Antibody variants against Ehrlichia chaffeensis Rho

The target is the RNA-binding domain of transcription termination factor Rho 1 from Ehrlichia chaffeensis: AAIGGGVVEILSDGFGFLRSPEANYAASGDDVYISAGQIKKFNLRTGDIVSGEIRAPSEKERYFTLVKAHSINFTD

The starting antibody Fv, with heavy (H:) and light (L:) chains each numbered sequentially, is: VH: QVQLVQSGAEVKKPGSSVKVSCKASGGTFSDVNIHWVRQAPGQGLEWIGRIIPEDGTINYNQKFKGRATITADKSTSTAYMELSSLRSEDTAVYYCARSTEELLGVYDYWGQGTLVTVSS VL: QIQLTQSPSSLSASVGDRVTITCSASSSVRAAYWYQQKPGKAPKAWIYYTNNLLSGVPSRFSGSGSGTDYTLTISSLQPEDFATYYCQQIKKLPLTFGGGTKVEIK

The predicted pose of the binder on its target:
Amino acid sequence: AAIGGGVVEILSDGFGFLRSPEANYAASGDDVYISAGQIKKFNLRTGDIVSGEIRAPSEKERYFTLVKAHSINFTD
Amino acid sequence: QVQLVQSGAEVKKPGSSVKVSCKASGGTFSDVNIHWVRQAPGQGLEWIGRIIPEDGTINYNQKFKGRATITADKSTSTAYMELSSLRSEDTAVYYCARSTEELLGVYDYWGQGTLVTVSS
Amino acid sequence: QIQLTQSPSSLSASVGDRVTITCSASSSVRAAYWYQQKPGKAPKAWIYYTNNLLSGVPSRFSGSGSGTDYTLTISSLQPEDFATYYCQQIKKLPLTFGGGTKVEIK
């Protein structure tokens, strides 16, 4: 499984993205999507630093997706 | 095909209230958020608020808090927006629109709009 | 709240011209969303999350930007592109739209 990470930014609808240092934390195609369900499950907040397993976008998706968090703010 | 069908145009007197309905057909309220947006004649778009029917969360633009009431009935897949203490500057086309997480929050379907005219 | 300033407010251009519309946010947003509206009609989703075209949107349209500054570009303007274009942010409540850019064909 691929490993990804970045800084969480949650949008007003409750889903979010991991922003990467390589894109200077700007929106980009390298962003990793985090579902609202995952954000609730792990109690994520904007500014949290997350790493974990990611999967490539399926046929109808545009972004990699976080599937499992391994660490949040350097713990877990 | 998903459609949002709104109630018909209304003419109201100042000080009264209006309640606009928005029925989703061809889909359900699960997994969608319903937003209300208005557009005064010749003007731009103004967000009124939204409801998240899954958990009942409602958010209002502060400009309308105290006058706007947004509700939804999941059993009929219908959302409602009521605006009270109407003034002439509330004359506008009122739209409902949906957003989904799948399309990253864009309003991918809009109702046809409901013209509300407030005149004495 | 986050204010979105669109520029220009209106423009007139010839078929085939490259048209650029800008949307400037009063503070950083994650992405911009764009809607096309023709007179008498509800807005239509056009571009989401800065650079993703909705199904059916011609490839001459593109979006870009980051932080506070976002653009919608039409590479070769066509007569059917006459419309008003609105940007939107969804990072912070209240959700806000830009004032619109009316595009007219000469």
């Amino acid at each position: 499984a691929a490993i990804g990470g970045g800084v969480v930014e949650i949008l007003s609808d409750g889903f979010g993205f991991l922003r990467s240092p390589e894109a200077n934390y700007a929106a980009s195609g390298d962003d990793v999507y985090i579902s609202a369900g995952q954000i609730k499950k792990f109690n994520l907040r904007t500014g949290d630093i997350v790493s974990g397993e990611i999967r490539a976008p399926s046929e109808k998706e545009r972004y990699f997706t976080l599937v499992k968090a391994h660490s949040i703010n350097f713990t877990d | 095909q998903v459609q949002l069908v709104q109630s018909g145009a209304e003419v109201k007197k100042p000080g009264s209230s209006v309640k606009v309905s928005c029925k989703a057909s061809g889909g359900t309220f699960s997994d969608v958020n319903i937003h209300w947006v208005r557009q005064a004649p010749g003007q731009g778009l103004e967000w009124i608020g939204r409801i998240i029917p899954e958990d009942g969360t409602i958010n209002y633009n502060q400009k309308f808090k105290g006058r706007a009431t947004i509700t939804a009935d999941k059993s009929t897949s219908t959302a409602y927006m009521e605006l009270s203490s109407l003034r002439s500057e509330d004359t506008a086309v009122y739209y409902c629109a949906r957003s989904t997480e799948e399309l990253l929050g864009v309003y991918d379907y809009w109702g046809q709009g409901t013209l509300v005219t407030v005149s004495s | 709240q986050i204010q979105l300033t669109q520029s220009p407010s209106s423009l007139s251009a010839s078929v085939g011209d490259r048209v650029t519309i800008t949307c400037s946010a009063s503070s950083s947003v994650r992405a911009a969303y764009w809607y096309q509206q023709k007179p008498g009609k509800a807005p239509k989703a056009w571009i989401y999350y800065t650079n993703n075209l909705l199904s059916g949107v011609p490839s001459r349209f593109s979006g870009s930007g980051s932080g506070t500054d976002y653009t919608l570009t039409i590479s070769s303007l066509q007569p059917e592109d006459f419309a008003t274009y609105y940007c939107q942010q969804i990072k912070k409540l209240p959700l806000t739209f830009g004032g619109g850019t009316k595009v007219e064909i000469k």

None of these antibodies has been made or assayed; all structures and binding effects are predictions.

What's the likely effect of L:p.Ile90Val on the starting design, the first parent?

Prediction: Likely no real change. In CDR-L3, L:Ile90 rests against target Leu11 and hydrogen-bonds through its backbone to target Ser12. The shorter valine gives up the Leu11 contact but keeps the backbone bonds, which may explain the tolerance. The parent keeps isoleucine.

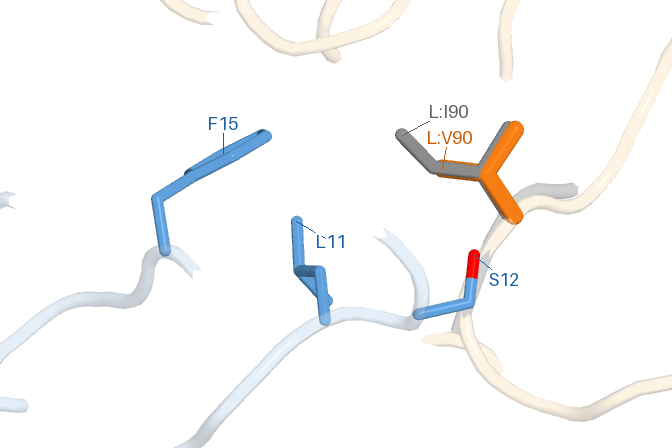
L:p.Ile90Val, with the old side chain in gray, the new one in orange, and target Leu11, Ser12 and Phe15 in blue. Each close-up shows one of several predicted models, with close polar atoms joined by dashes; only those that persist from model to model count as bonds in the text.

How would you characterise the effect of H:p.Asn33Lys + H:p.Arg50Tyr on binding?

Prediction: Unfavourable; modelled binding suffers. In CDR-H1, H:Asn33 only grazes target Asp13, whereas lysine lies against it and bonds to its backbone. In CDR-H2, H:Arg50 has a salt bridge to target Asp13 and a hydrogen bond to the backbone of target Ser12, and tyrosine makes neither. Two long or bulky replacements may fit poorly around this loop, but their effects cannot be separated. Neither is kept.

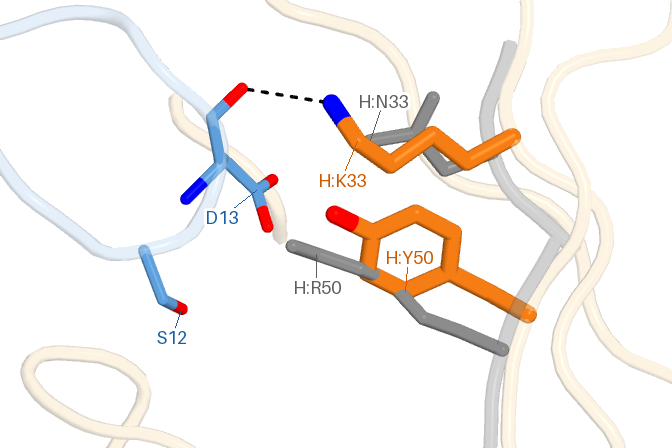
H:p.Asn33Lys + H:p.Arg50Tyr, with target Ser12 and Asp13.

Is H:p.Arg50Leu + H:p.Glu101Thr expected to be affinity-enhancing or affinity-reducing?

Prediction: Expected to be strongly reducing. In the parent, H:Glu101 of CDR-H3 sits against target Phe15, Tyr33 and Ser35, and hydrogen-bonds to that tyrosine and the backbone of target Ala36. Threonine may be too short to do this, and leucine cannot make the polar bonds of H:Arg50. The variant cannot be placed reliably on the target, so its contacts and each edit's share of the loss are unknown. The parent stands.

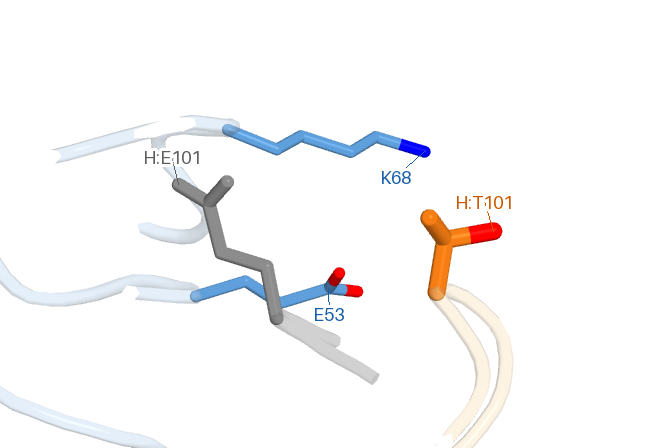
H:p.Glu101Thr, with the parent overlaid on the variant's pose and target Glu53 and Lys68 drawn.

Which better describes the L:p.Tyr33Ile variant: a stronger binder than the parent, or a weaker one?

Prediction: A much weaker one, as modelled. L:Tyr33 in CDR-L1 only brushes target Leu11, and the variant has no dependable binding geometry, so direct contacts do not explain the drop. The aromatic ring may support the antibody's own loops in a way isoleucine cannot. Tyrosine stays.

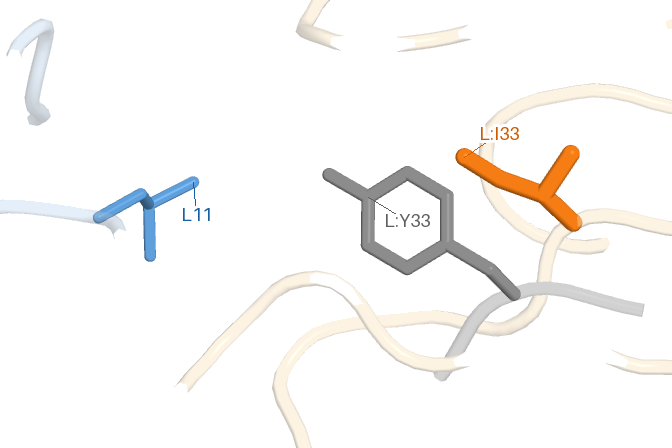
L:p.Tyr33Ile, with target Leu11.

Should I expect L:p.Leu95Gln to boost binding?

Prediction: Yes, a boost is likely. L:Leu95 in CDR-L3 hardly reaches target Ser12, and its side chain cannot hydrogen-bond. Glutamine bonds to both target Ser12 and Asp13, while nearby L:Lys91 gains a backbone bond to the same serine. An amide seems to suit this polar loop better than a hydrocarbon does. This variant becomes the parent.

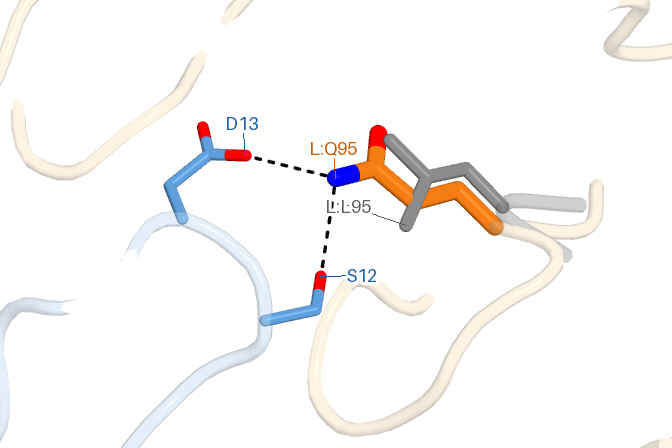
L:p.Leu95Gln, with target Ser12 and Asp13.

What's the likely effect of L:p.Lys91Leu?

Prediction: Likely a slight gain in binding. L:Lys91 in CDR-L3 forms a salt bridge with target Glu9. Leucine loses it but preserves the packing against target Glu9 and Leu11 and the backbone bond to target Ser12. No new contact explains the gain, though a nonpolar side chain may be cheaper to bury here. The edit is carried forward.

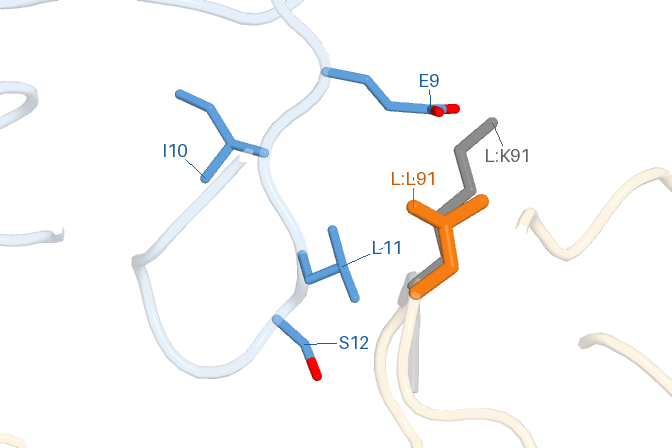
L:p.Lys91Leu, with target Glu9, Ile10, Leu11 and Ser12.

How would you characterise the effect of L:p.Asn51Trp on binding?

Prediction: Neutral; computed binding is essentially unaltered. L:Asn51 in CDR-L2 lies at the fringe of target Arg62 and Tyr63, while tryptophan settles against target Ala27 and Ser28. Elsewhere, L:Tyr48 engages target Arg62, but the salt bridge from H:Asp55 to target Lys40 and the bond from L:Tyr49 to target Arg19 disappear. Gains and losses may cancel, and the edit is dropped.

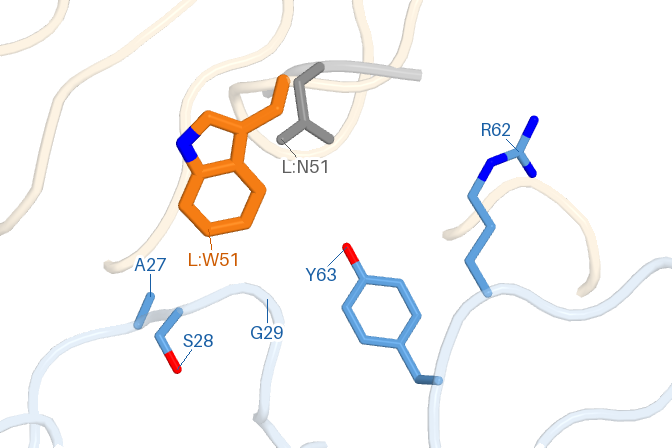
L:p.Asn51Trp, with target Ala27, Ser28, Gly29, Arg62 and Tyr63.

Is H:p.Leu103Pro + L:p.Lys92Glu expected to enhance or reduce affinity?

Prediction: Expected to reduce it. Neither H:Leu103 in CDR-H3 nor its replacement holds a lasting target contact, and CDR-L3 position L:92 only skims target Ser12 with either charge. The harm may be indirect: despite some new hydrogen bonds, H:Glu102 comes near the like-charged target Glu61, H:Glu101 loses packing against target Tyr33, and H:Asp55 loses its salt bridge. Proline could reshape CDR-H3, but the charge reversal may also matter. Neither edit is kept.

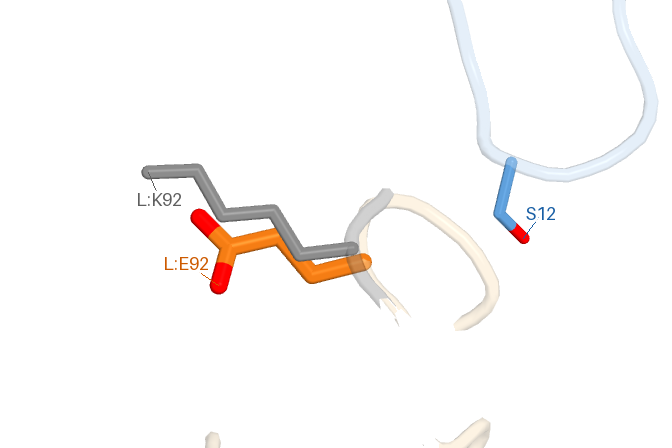
L:p.Lys92Glu, with target Ser12.

Is the H:p.Arg50Gln + L:p.Asn51Asp variant a stronger binder than the parent, or a weaker one?

Prediction: A weaker one, as computed. Glutamine replaces the salt bridge and hydrogen bond of H:Arg50 with a hydrogen bond to target Asp13, and L:Asp51 gains a salt bridge to target Arg62. Meanwhile, H:Leu104 in CDR-H3 loses its packing against target Phe17 and Tyr63. That loss may outweigh the new polar contacts, though it cannot be assigned to either edit. The parent is unchanged.

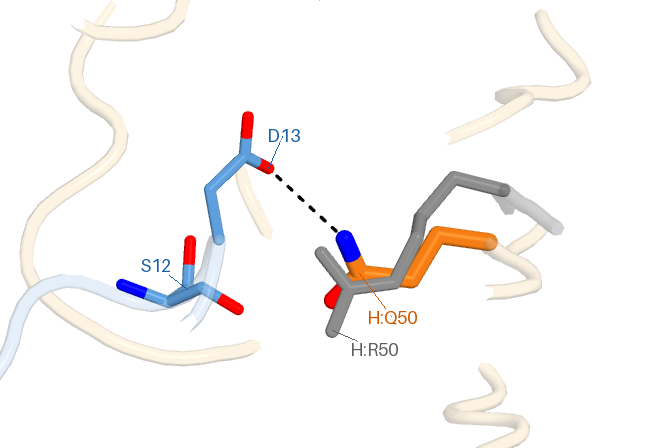
H:p.Arg50Gln, with target Ser12 and Asp13.

Should I expect H:p.Asn33Tyr to boost binding?

Prediction: No, expect little change. Unlike asparagine, tyrosine lies firmly against target Asp13 and bonds to its backbone. However, H:Ser99 loses its own bond to that aspartate, and H:Glu101 loses packing against target Tyr33 and Ser35. The larger residue appears to trade one set of contacts for another, so asparagine stays.

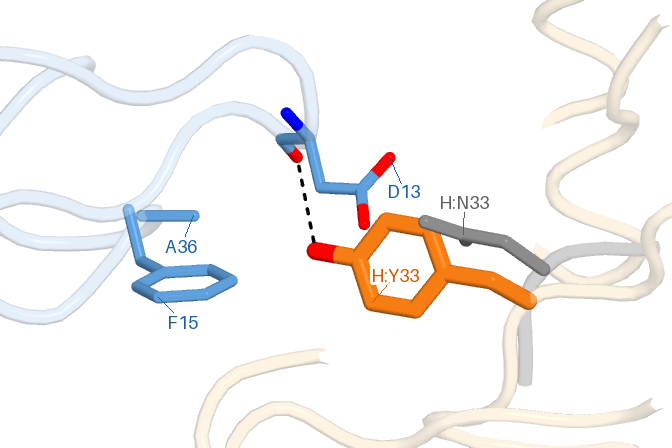
H:p.Asn33Tyr, with target Asp13, Phe15 and Ala36.

What's the likely effect of L:p.Tyr49Ile + L:p.Asn51Tyr?

Prediction: Likely no real change. L:Tyr49 in CDR-L2 rests against target Phe17, Ala27 and Tyr63 and hydrogen-bonds to target Arg19 and Asp31. Isoleucine keeps only the contacts with the aromatic rings, and L:Tyr51 finds no stable partner on the target. Nonpolar packing may be the main job of L:49, although the second edit clouds that inference. The pair is not carried forward.

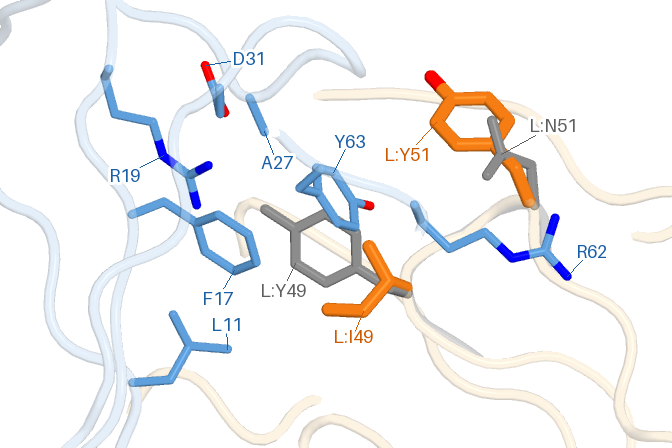
L:p.Tyr49Ile + L:p.Asn51Tyr, with target residues including Phe17, Arg19, Ala27, Asp31 and Tyr63.

How would you characterise the effect of L:p.Arg30Lys + L:p.Asn52His on binding?

Prediction: Favourable; modelled binding improves. In CDR-L1, lysine keeps arginine's salt bridge to target Glu9 and adds a hydrogen bond to the backbone of target Tyr25. It no longer presses against the positively charged target Arg19, though it stays close. In CDR-L2, histidine reproduces asparagine's bonds to target Arg62 and Tyr63, and framework L:Tyr48 gains a bond to that arginine. These changes may outweigh some lost packing at H:Glu101 and a lost bond from L:Tyr49 to target Asp31. Neither edit can be credited alone, and both enter the parent.

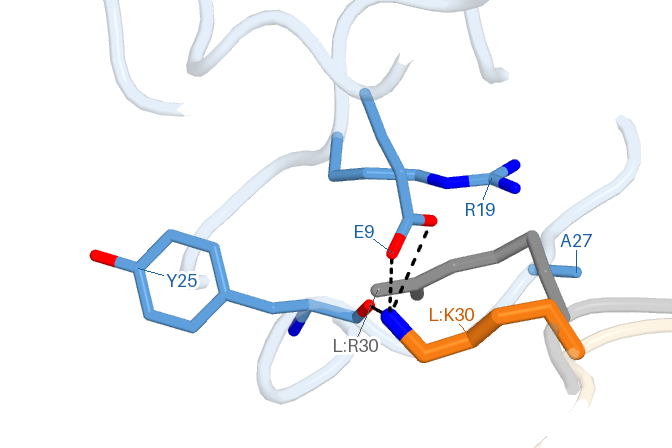
L:p.Arg30Lys, with target Glu9, Arg19, Tyr25 and Ala27.

Is H:p.Arg50Thr expected to be affinity-enhancing or affinity-reducing?

Prediction: Expected to be neither. Threonine gives up arginine's bonds to target Ser12 and Asp13, and H:Ser99 also loses its bond to the aspartate. The contacts do not explain this tolerance, though L:Gln95 may help hold the same loop. Arginine is thus dispensable in this parent, and the earlier losses involving H:50 may reflect the accompanying edits, the particular replacements or the different parents. With no gain, arginine stays.

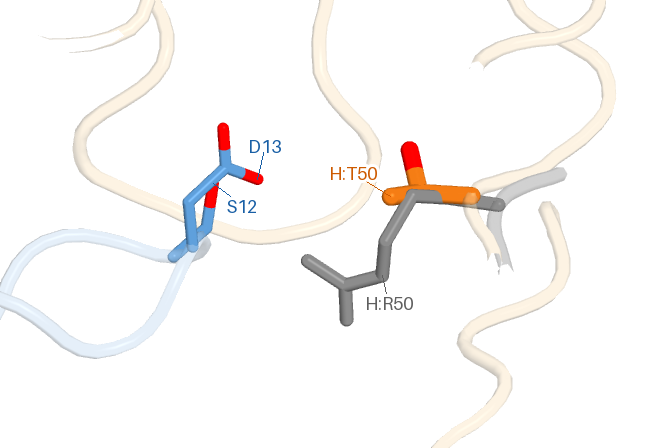
H:p.Arg50Thr, with target Ser12 and Asp13.

Which better describes the H:p.Val106Ala + L:p.His52Asn variant: a stronger binder than the parent, or a weaker one?

Prediction: Neither; it is expected to bind about equally. CDR-H3 position H:106 makes no persistent target contact with either side chain. Asparagine at L:52 still holds target Arg62 but lacks the bond to target Tyr63, and L:Tyr48 loses its bond to the arginine. New contacts, including a salt bridge from H:Glu102 to target Lys60, may compensate. This hints that L:Lys30 matters more than L:His52, without isolating it. The parent stands.

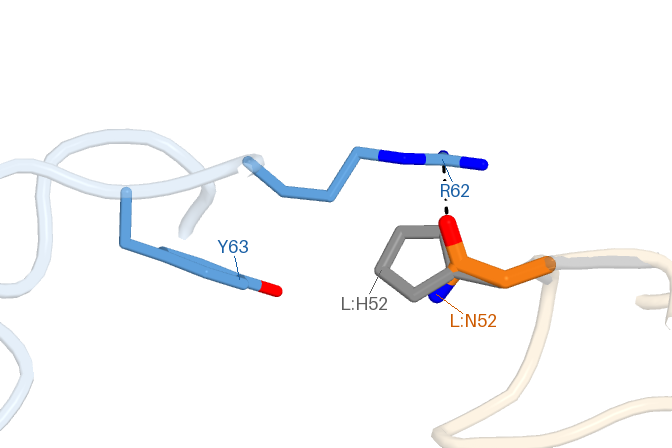
L:p.His52Asn, with target Arg62 and Tyr63.

The best design carries L:p.Arg30Lys + L:p.Asn52His + L:p.Lys91Leu + L:p.Leu95Gln. It is predicted to bind far better than the start, with a confidently modelled interface.

Its sequence is: VH: QVQLVQSGAEVKKPGSSVKVSCKASGGTFSDVNIHWVRQAPGQGLEWIGRIIPEDGTINYNQKFKGRATITADKSTSTAYMELSSLRSEDTAVYYCARSTEELLGVYDYWGQGTLVTVSS VL: QIQLTQSPSSLSASVGDRVTITCSASSSVKAAYWYQQKPGKAPKAWIYYTNHLLSGVPSRFSGSGSGTDYTLTISSLQPEDFATYYCQQILKLPQTFGGGTKVEIK

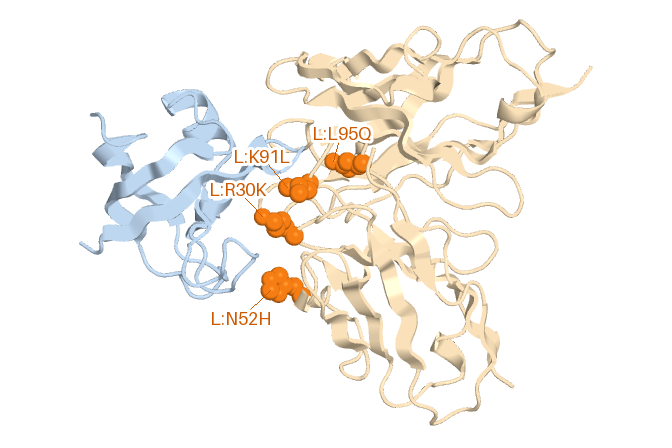
The whole final complex, with the target in pale blue, the antibody in pale orange and side chains that differ from the start as orange spheres.

Against this target, the predictions favour hydrogen-bonding partners for its Ser12–Asp13 loop, most clearly glutamine at L:95, alongside backbone bonds from L:90 and L:91. Near target Glu9 and Leu11, they slightly prefer leucine to lysine at L:91. They also favour lysine at L:30, bridging to target Glu9, in combination with histidine or asparagine at L:52 beside target Arg62. The target's aromatic patch of Phe15, Phe17, Tyr33 and Tyr63 appears to want nonpolar packing from H:Leu104 and L:49, with H:Glu101 supplying hydrogen bonds.

The predictions argue against replacing L:Tyr33 with isoleucine and, less certainly because the edits come in pairs, against threonine at H:101, proline at H:103 or glutamate at L:92. H:50 accepts arginine or threonine in the best design, while the pairs placing tyrosine, leucine or glutamine there fare worse. Aromatic residues at H:33 or L:51 bring no predicted gain, even where they add contacts.